The binder covered a surface of the Ras-binding domain of mouse A-Raf kinase where hydrophobic side chains on β-strands adjoined a loop and a short helix, each bearing an aspartate.

Target sequence: GTVKVYLPNKQRTVVTVREGMSVYDSLDKALKVRGLNQDCCVVYRLIKGRKTVTAWDTAIAPLDGEELIVEVL

Starting binder, a nanobody: QWQLVESGGGLVQAGGSLRLSCTASGFTLSDYMNGWYRQTAGNEREWVAFITRKGNTIYADSVKGRFTISRDNAKNTVYLQMNSLKPEDTAVYYCATLGGRGRYYGGPGTYWGQGTPVTVSS

Co-folded model of the target and the binder:
Amino acid sequence: GTVKVYLPNKQRTVVTVREGMSVYDSLDKALKVRGLNQDCCVVYRLIKGRKTVTAWDTAIAPLDGEELIVEVL
Amino acid sequence: QWQLVESGGGLVQAGGSLRLSCTASGFTLSDYMNGWYRQTAGNEREWVAFITRKGNTIYADSVKGRFTISRDNAKNTVYLQMNSLKPEDTAVYYCATLGGRGRYYGGPGTYWGQGTPVTVSS
């Protein structure tokens, strides 16, 4: 499965769901190639149009088919 | 053991103010992202305000401009100043600490307090 990720500057990506990986693990490369640091960002789950602050160490597998939003602080 | 203890809830009239406090023991708050959720009867908890490890603050749209989160590292305490309170702010307010970075950290990285009830009357 996959998770859609909305990134800063109106960019988007899709990450593959993998067992045993966190939101942090799944997004680290995408942020780094864009010059971003997870320490300067907050991640939200997007549920029915509402953002919900989410821990970076949340497991990615249960989020299959959901959307994440990353914002710079 | 990790513990979060909330205080400062109560009954207040609409337009009034309350200041909630949350003191941590067993760990250092500033090593983590901390903040507040609230819950009304029959609903899931919703996030309210968070302060990051580096001190940046974020707020839910429904409370922006009315609520202010702050942290006193010397007291290992996070505060929520709630101004211009409305009846729809009535809820149990939970202090929360979100887990750290890195590979899977053992499930939901959220540690909760017991909650402090806030009632805003018209």

Every structure and binding outcome described here was computed rather than measured. Numbering is sequential along each chain and follows no antibody scheme.

Initially, the binder's framework residue Trp47 and its CDR2 residues Phe50, Asn56 and Ile58 covered target Val42, Tyr44, Thr52, Val53 and Leu73, while binder Arg53 formed a salt bridge with target Asp39. In CDR3, Leu98 rested on target Ala55, and Arg101 and Arg103 paired with target Asp39 and Asp25, respectively.

## Design 1: Position 58

With I58V in place, the binder was predicted to bind about as well as the starting design, which remained the running best. One carbon shorter, this CDR2 side chain still met target Val42 and also reached Leu73. Elsewhere, binder Met33 and Tyr104 gained contacts while Arg101 lost its salt bridge, changes that may have offset one another.

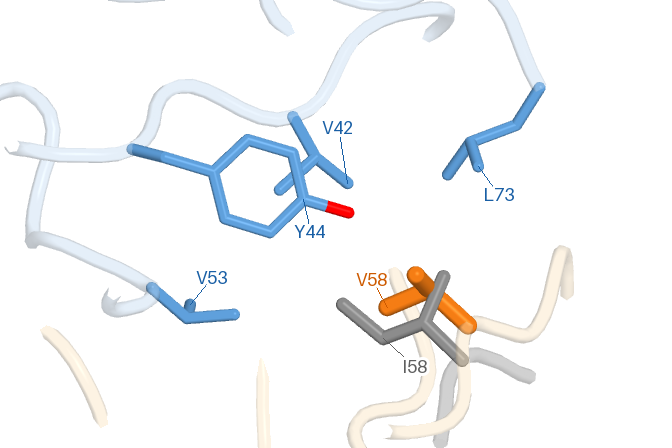
I58V beside target Val42, Tyr44, Val53 and Leu73, with the old side chain gray, the new one orange and target residues blue. These views use one predicted model apiece and draw its polar contacts as dashes; only those that persist from model to model count as bonds in the text.

## Design 2: Positions 56, 99, 104 and 105

The computed effect of N56V+G99R+Y104L+Y105K was severely detrimental. Binder Asn56 had rested on target Leu73, and the three CDR3 residues had brushed target Asp57. No reliable binding arrangement emerged afterward. Arginine may have been too bulky to replace glycine, but no single substitution could be blamed.

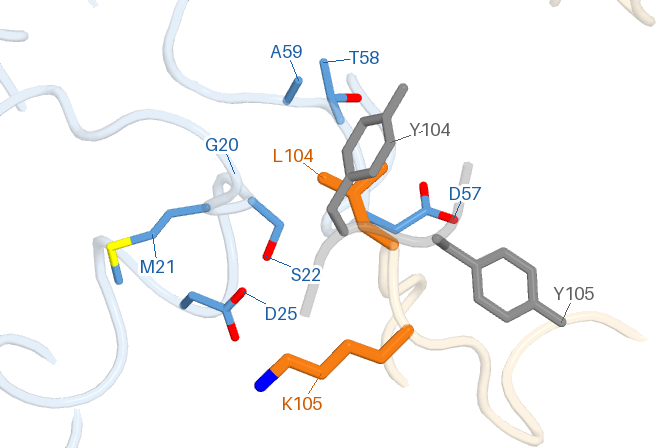
Y104L and Y105K near target Ser22, Asp25 and Asp57.

## Design 3: Position 105

Once Y105F was introduced, the modelled interaction weakened sharply. The substitution removed only a hydroxyl from a CDR3 ring that had grazed target Asp57, yet the binder could no longer be placed with confidence. So faint a contact did not explain the loss.

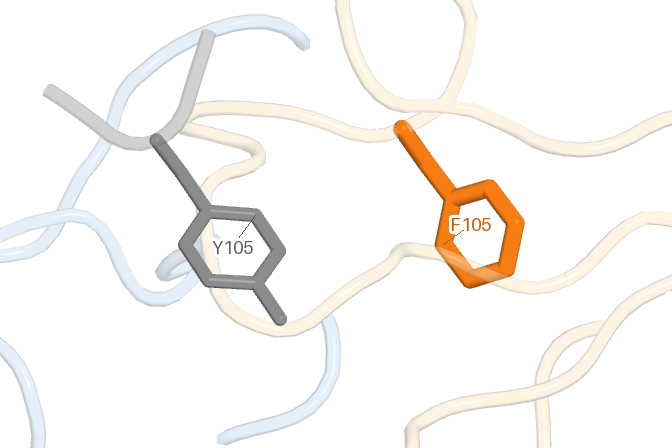
Y105F, with the old binder superimposed on the new pose and no target residue near enough to draw.

## Design 4: Position 100

With G100Q adopted, the target was expected to be held far more tightly, and this design became the running best. The CDR3 glycine had skimmed target Trp56 and Asp57, and glutamine extended that light contact to Tyr24, Gln38 and Asp39. Neighboring binder Gly99 gained a backbone-to-backbone hydrogen bond with target Trp56, although binder Arg101 lost its salt bridge. Glutamine, being less flexible than glycine, may have settled the loop into a shape suited to backbone pairing.

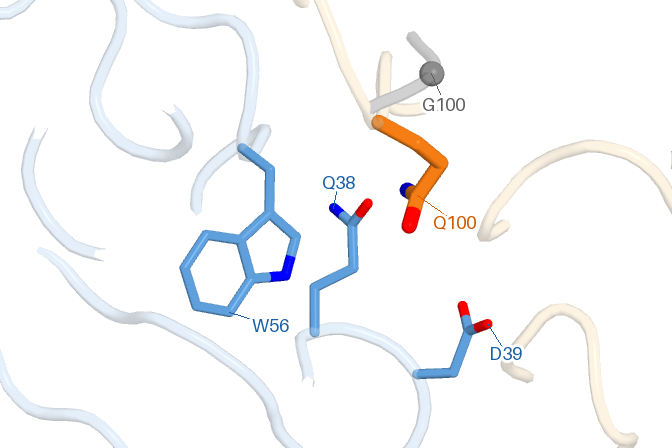
G100Q beside target Gln38, Asp39 and Trp56.

## Design 5: Positions 52, 56, 104 and 108

Next came T52N+N56F+Y104P+P108D, which left predicted binding about level with the running best and was not retained. In CDR2, Asn52 traded threonine's contact with target Leu73 for a hydrogen bond to the target backbone at Asp39, while the Phe56 ring covered Leu73 instead. In CDR3, a faint contact with target Asp57 passed from position 108 to Pro104. The exchanges apparently balanced.

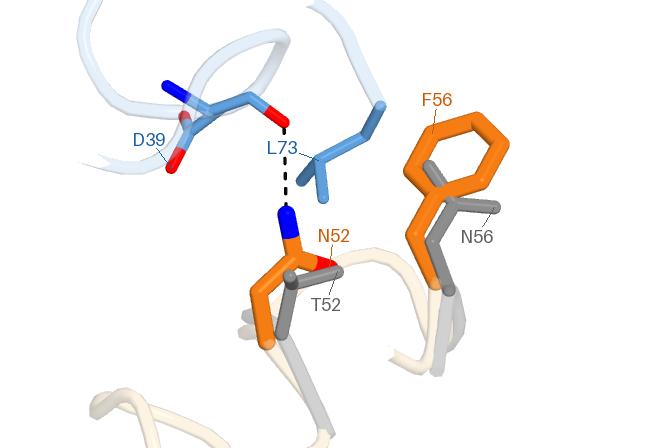
T52N and N56F with target Asp39 and Leu73.

## Design 6: Position 52

As for T52N alone, modelled binding roughly matched the running best, which was kept. Like threonine, the CDR2 asparagine lay against target Leu73, and its amide added a hydrogen bond to the target backbone at Asp39. Binder Arg53 and Arg101 also engaged target Gln38. The new polar contacts may only have repaid the cost of displacing water.

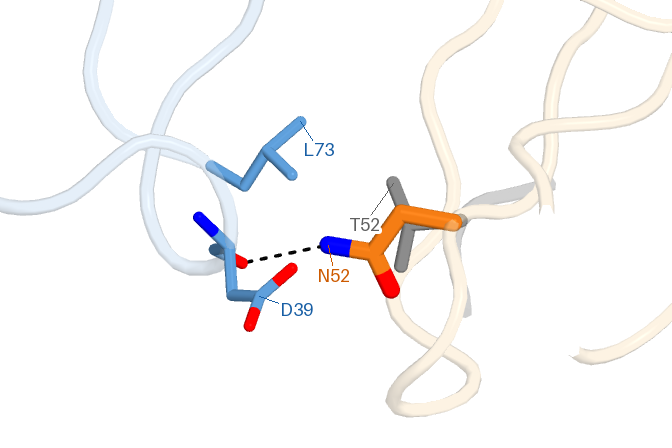
T52N beside target Asp39 and Leu73.

## Design 7: Positions 33, 52, 100 and 105

With M33Y+T52M+Q100F+Y105N in place, predicted binding was far worse, and no dependable complex emerged. Met33 in CDR1 had skirted target Val42 and Val53, binder Thr52 had met target Leu73, and binder Tyr105 had lacked a steady partner. Three larger side chains may have crowded the interface, one of them replacing the polar amide of binder Gln100 near target Gln38 and Asp39.

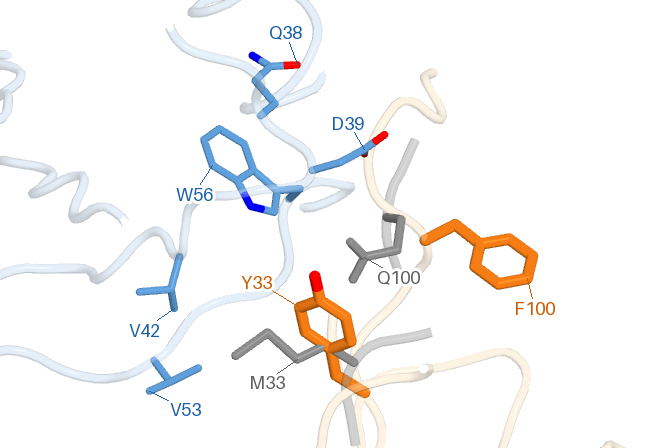
Q100F and M33Y near target Gln38, Asp39, Val42, Val53 and Trp56.

## Design 8: Positions 53, 54, 105 and 110

The predicted effect of R53H+K54R+Y105L+T110Y was detrimental. In CDR2, the salt bridge to target Asp39 moved from position 53 to Arg54. In CDR3, the Leu105 backbone bonded to target Asp57, and Tyr110 lay across target Thr54 and Ala55. However, binder Thr52 and Ile58 lost their packing against target Leu73 and Val42, which may have outweighed the additions.

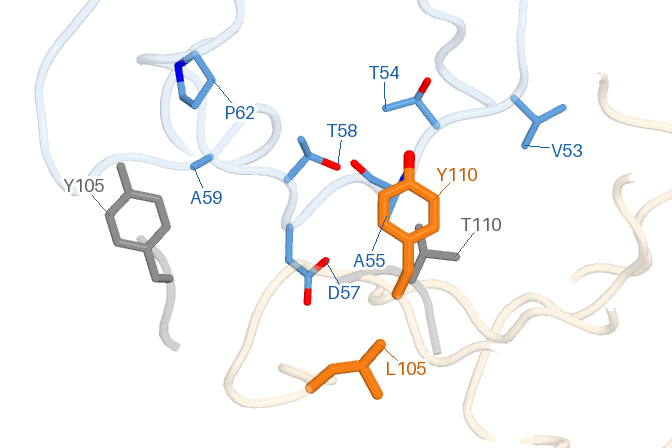
T110Y and Y105L near target Thr54, Ala55 and Asp57.

## Design 9: Positions 56, 58, 102 and 107

Once N56S+I58M+G102Q+G107N was introduced, the computed interaction weakened greatly, leaving the binder's position uncertain. In CDR2, flexible methionine replaced the branched isoleucine on target Val42, and serine shortened the side chain near target Leu73. The CDR3 glycines, previously close to target Tyr24 and Asp57, may have allowed turns that larger residues resisted.

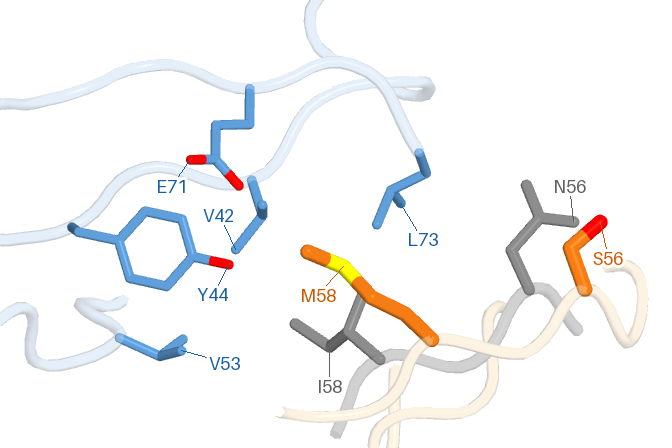
I58M and N56S near target Val42, Tyr44 and Leu73.

## Design 10: Positions 98, 100, 103 and 105

Next came L98Y+Q100H+R103Y+Y105V, which hurt predicted binding badly. Of these CDR3 residues, only Leu98 had been firmly seated, against target Ala55. Tyrosine may have been too large there, or histidine a poor substitute for binder Gln100, but without a trustworthy pose the cause stayed unresolved.

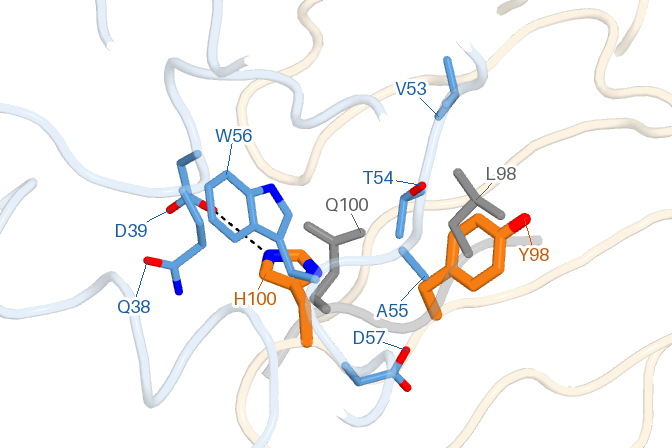
Q100H and L98Y near target Gln38, Asp39, Ala55 and Trp56.

## Design 11: Positions 54, 58, 104 and 108

As for K54L+I58V+Y104R+P108D, modelled binding was probably looser than in the running best. Binder Arg104 paired with target Asp25, Leu54 met target Asp39, and Asp108 grazed target Thr58. Binder Val58 shifted from target Val42 to Leu73, which binder Thr52 released. Binder Arg101 gained a salt bridge to target Asp28 but approached target Lys32, a possible source of repulsion.

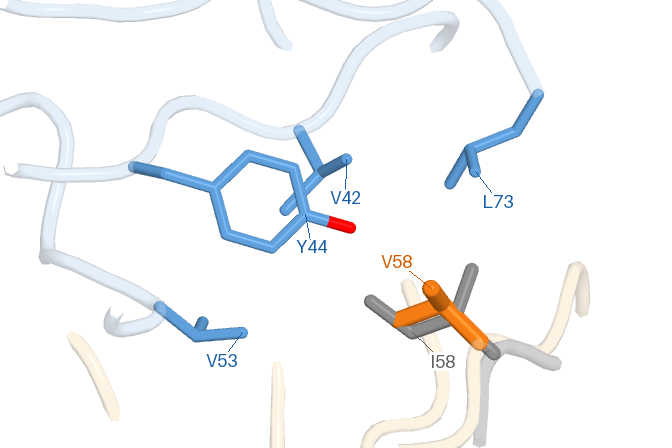
I58V among target Val42, Tyr44, Val53 and Leu73.

## Design 12: Position 109

With G109N in place, the binder was predicted to bind worse. The CDR3 glycine had bonded to target Asp57 through its backbone, whereas asparagine pressed against that residue and bonded to both its side chain and backbone. Binder Arg101 and Tyr104 gained contacts too, but framework Trp47 lost its packing against target Thr52. Accommodating the amide may have disturbed the wider fit, though the contacts offered no clear explanation.

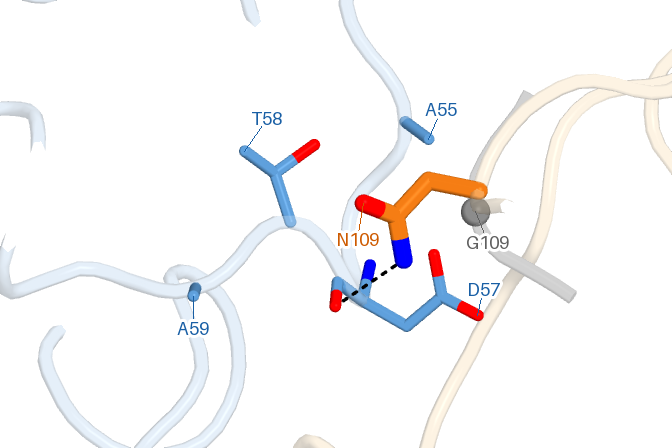
G109N beside target Ala55, Asp57, Thr58 and Ala59.

## Design 13: Positions 52, 54, 103 and 108

The computed effect of T52N+K54L+R103Y+P108D was roughly neutral, and the running best stood. In CDR2, Asn52 again bonded to the backbone of target Asp39, and Leu54 leaned on the same residue. In CDR3, Tyr103 and Asp108 found no lasting partners, but their predecessors had made only glancing contacts, so presumably little was lost.

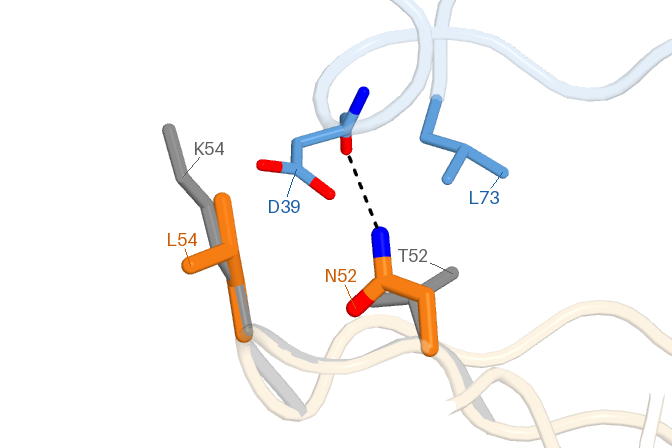
T52N and K54L with target Asp39 and Leu73.

## Design 14: Positions 54, 56, 105 and 108

Once K54R+N56F+Y105F+P108D was introduced, the predicted interaction strengthened, and all four substitutions entered the running best. Binder Phe56 gave target Leu73 a fuller hydrophobic partner than asparagine had, while Arg54 remained peripheral. In CDR3, the backbones of Phe105 and Asp108 gained hydrogen bonds to target Asp57 and Thr58, and binder Tyr104 settled against Asp57.

Each substitution had appeared before without improvement, and Y105F alone had been very damaging in the starting design. Their value therefore seemed to depend on the surrounding sequence.

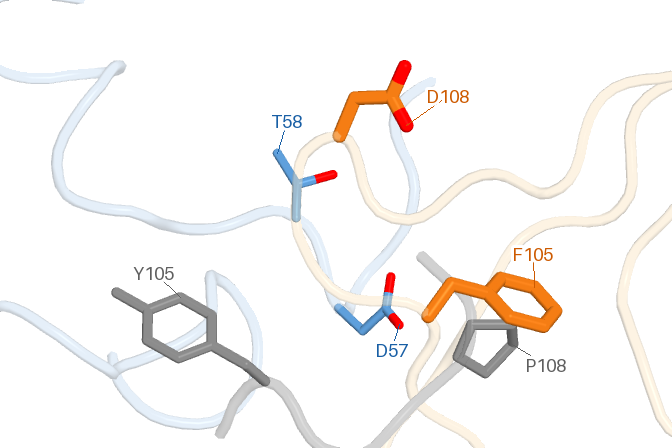
P108D and Y105F near target Asp57 and Thr58, with the old binder superimposed on the new pose.

## Design 15: Positions 52, 58, 104 and 110

With T52N+I58V+Y104P+T110I adopted, the target was expected to be held more tightly, making this the running best. Binder Asn52 added its bond to the backbone of target Asp39. Binder Val58 and Pro104 made lighter contacts than their predecessors, and Ile110 still only brushed target Ala55.

Elsewhere, binder Phe50 spread onto target Val42 and Leu73, perhaps using room left by the smaller valine. Framework Glu46 formed a salt bridge with target Arg50, while Trp47 lost its hydrogen bond to target Lys51. The gain may thus have been indirect, and it could be credited only to the set.

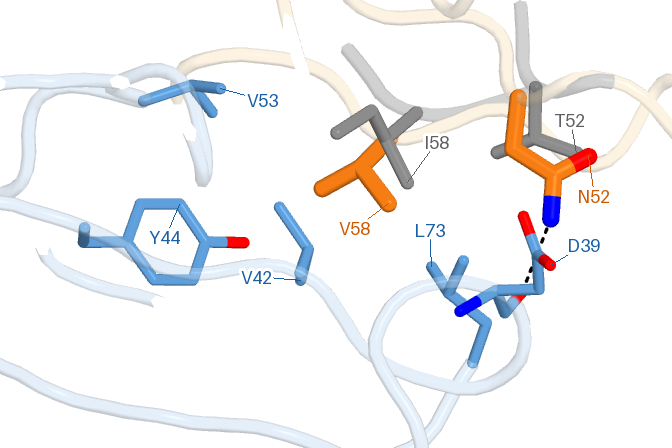
I58V and T52N near target Asp39, Val42, Tyr44 and Leu73.

## Design 16: Position 98

Next came L98N, which greatly impaired modelled binding. The CDR3 leucine had covered target Ala55, and with asparagine no convincing pose remained. The two side chains are broadly similar in shape, which suggested that a polar amide was poorly suited to burial against the alanine methyl group.

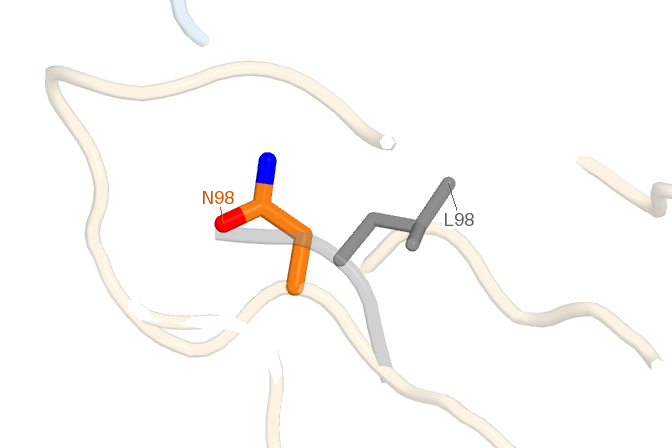
L98N, with the old binder superimposed on the new pose and no target residue near enough to draw.

## Design 17: Positions 53, 99, 101 and 107

As for R53W+G99V+R101V+G107M, predicted binding was far looser, with no well-defined complex. The set removed binder Arg53, the charge partner of target Asp39, and Arg101, which had lain on target Tyr24. It also added bulk at two CDR3 glycines whose backbones had paired with target Trp56, Asp57 and Ala59. Any of these changes could have contributed.

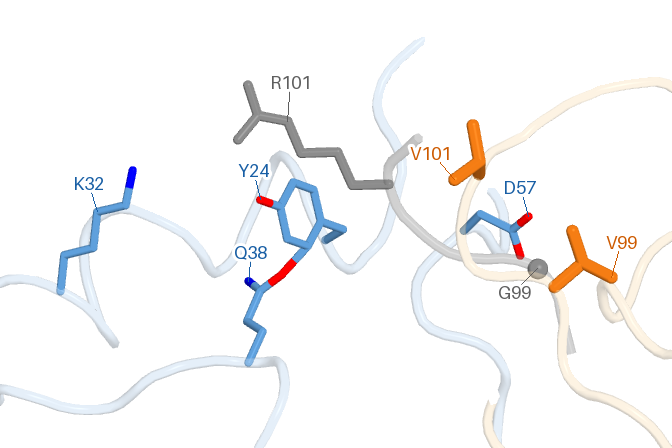
R101V and G99V near target Tyr24, Lys32, Gln38 and Asp57.

## What the predictions favored

Design 15 was the best overall, with far better predicted binding than the start and a confidently modelled interface. It carried T52N+K54R+N56F+I58V+G100Q+Y104P+Y105F+P108D+T110I.

Final sequence: QWQLVESGGGLVQAGGSLRLSCTASGFTLSDYMNGWYRQTAGNEREWVAFINRRGFTVYADSVKGRFTISRDNAKNTVYLQMNSLKPEDTAVYYCATLGQRGRPFGGDGIYWGQGTPVTVSS

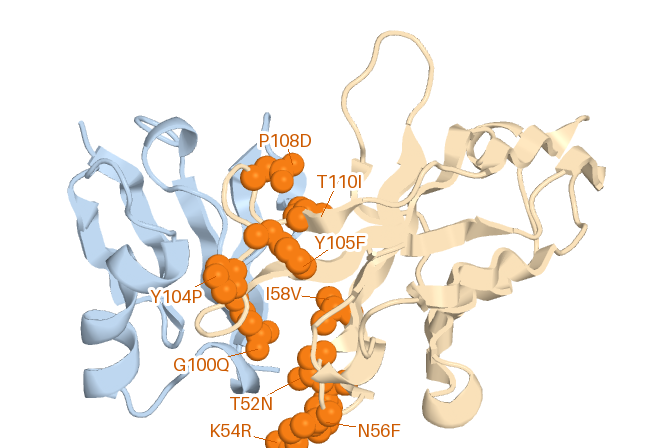
The final complex, with the target pale blue, the binder pale orange and side chains that differ from the start as orange spheres.

The predictions favored aromatic cover for the target's hydrophobic patch of Val42, Tyr44, Val53 and Leu73, supplied by binder Trp47, Phe50 and Phe56. At its edges, binder Arg53 and Glu46 offered complementary charges to target Asp39 and Arg50.

In CDR3, they favored leucine at 98 against target Ala55, glutamine at 100 beside target Gln38, and a backbone able to hydrogen-bond along the target loop from Trp56 to Ala59, through binder position 99 and positions 105 to 108. They disfavored asparagine at binder positions 98 and 109. Sets that enlarged binder Gly99 or Gly107, put a ring at 98 or 100, or removed Arg53 also fared poorly, although none of those changes was tested alone.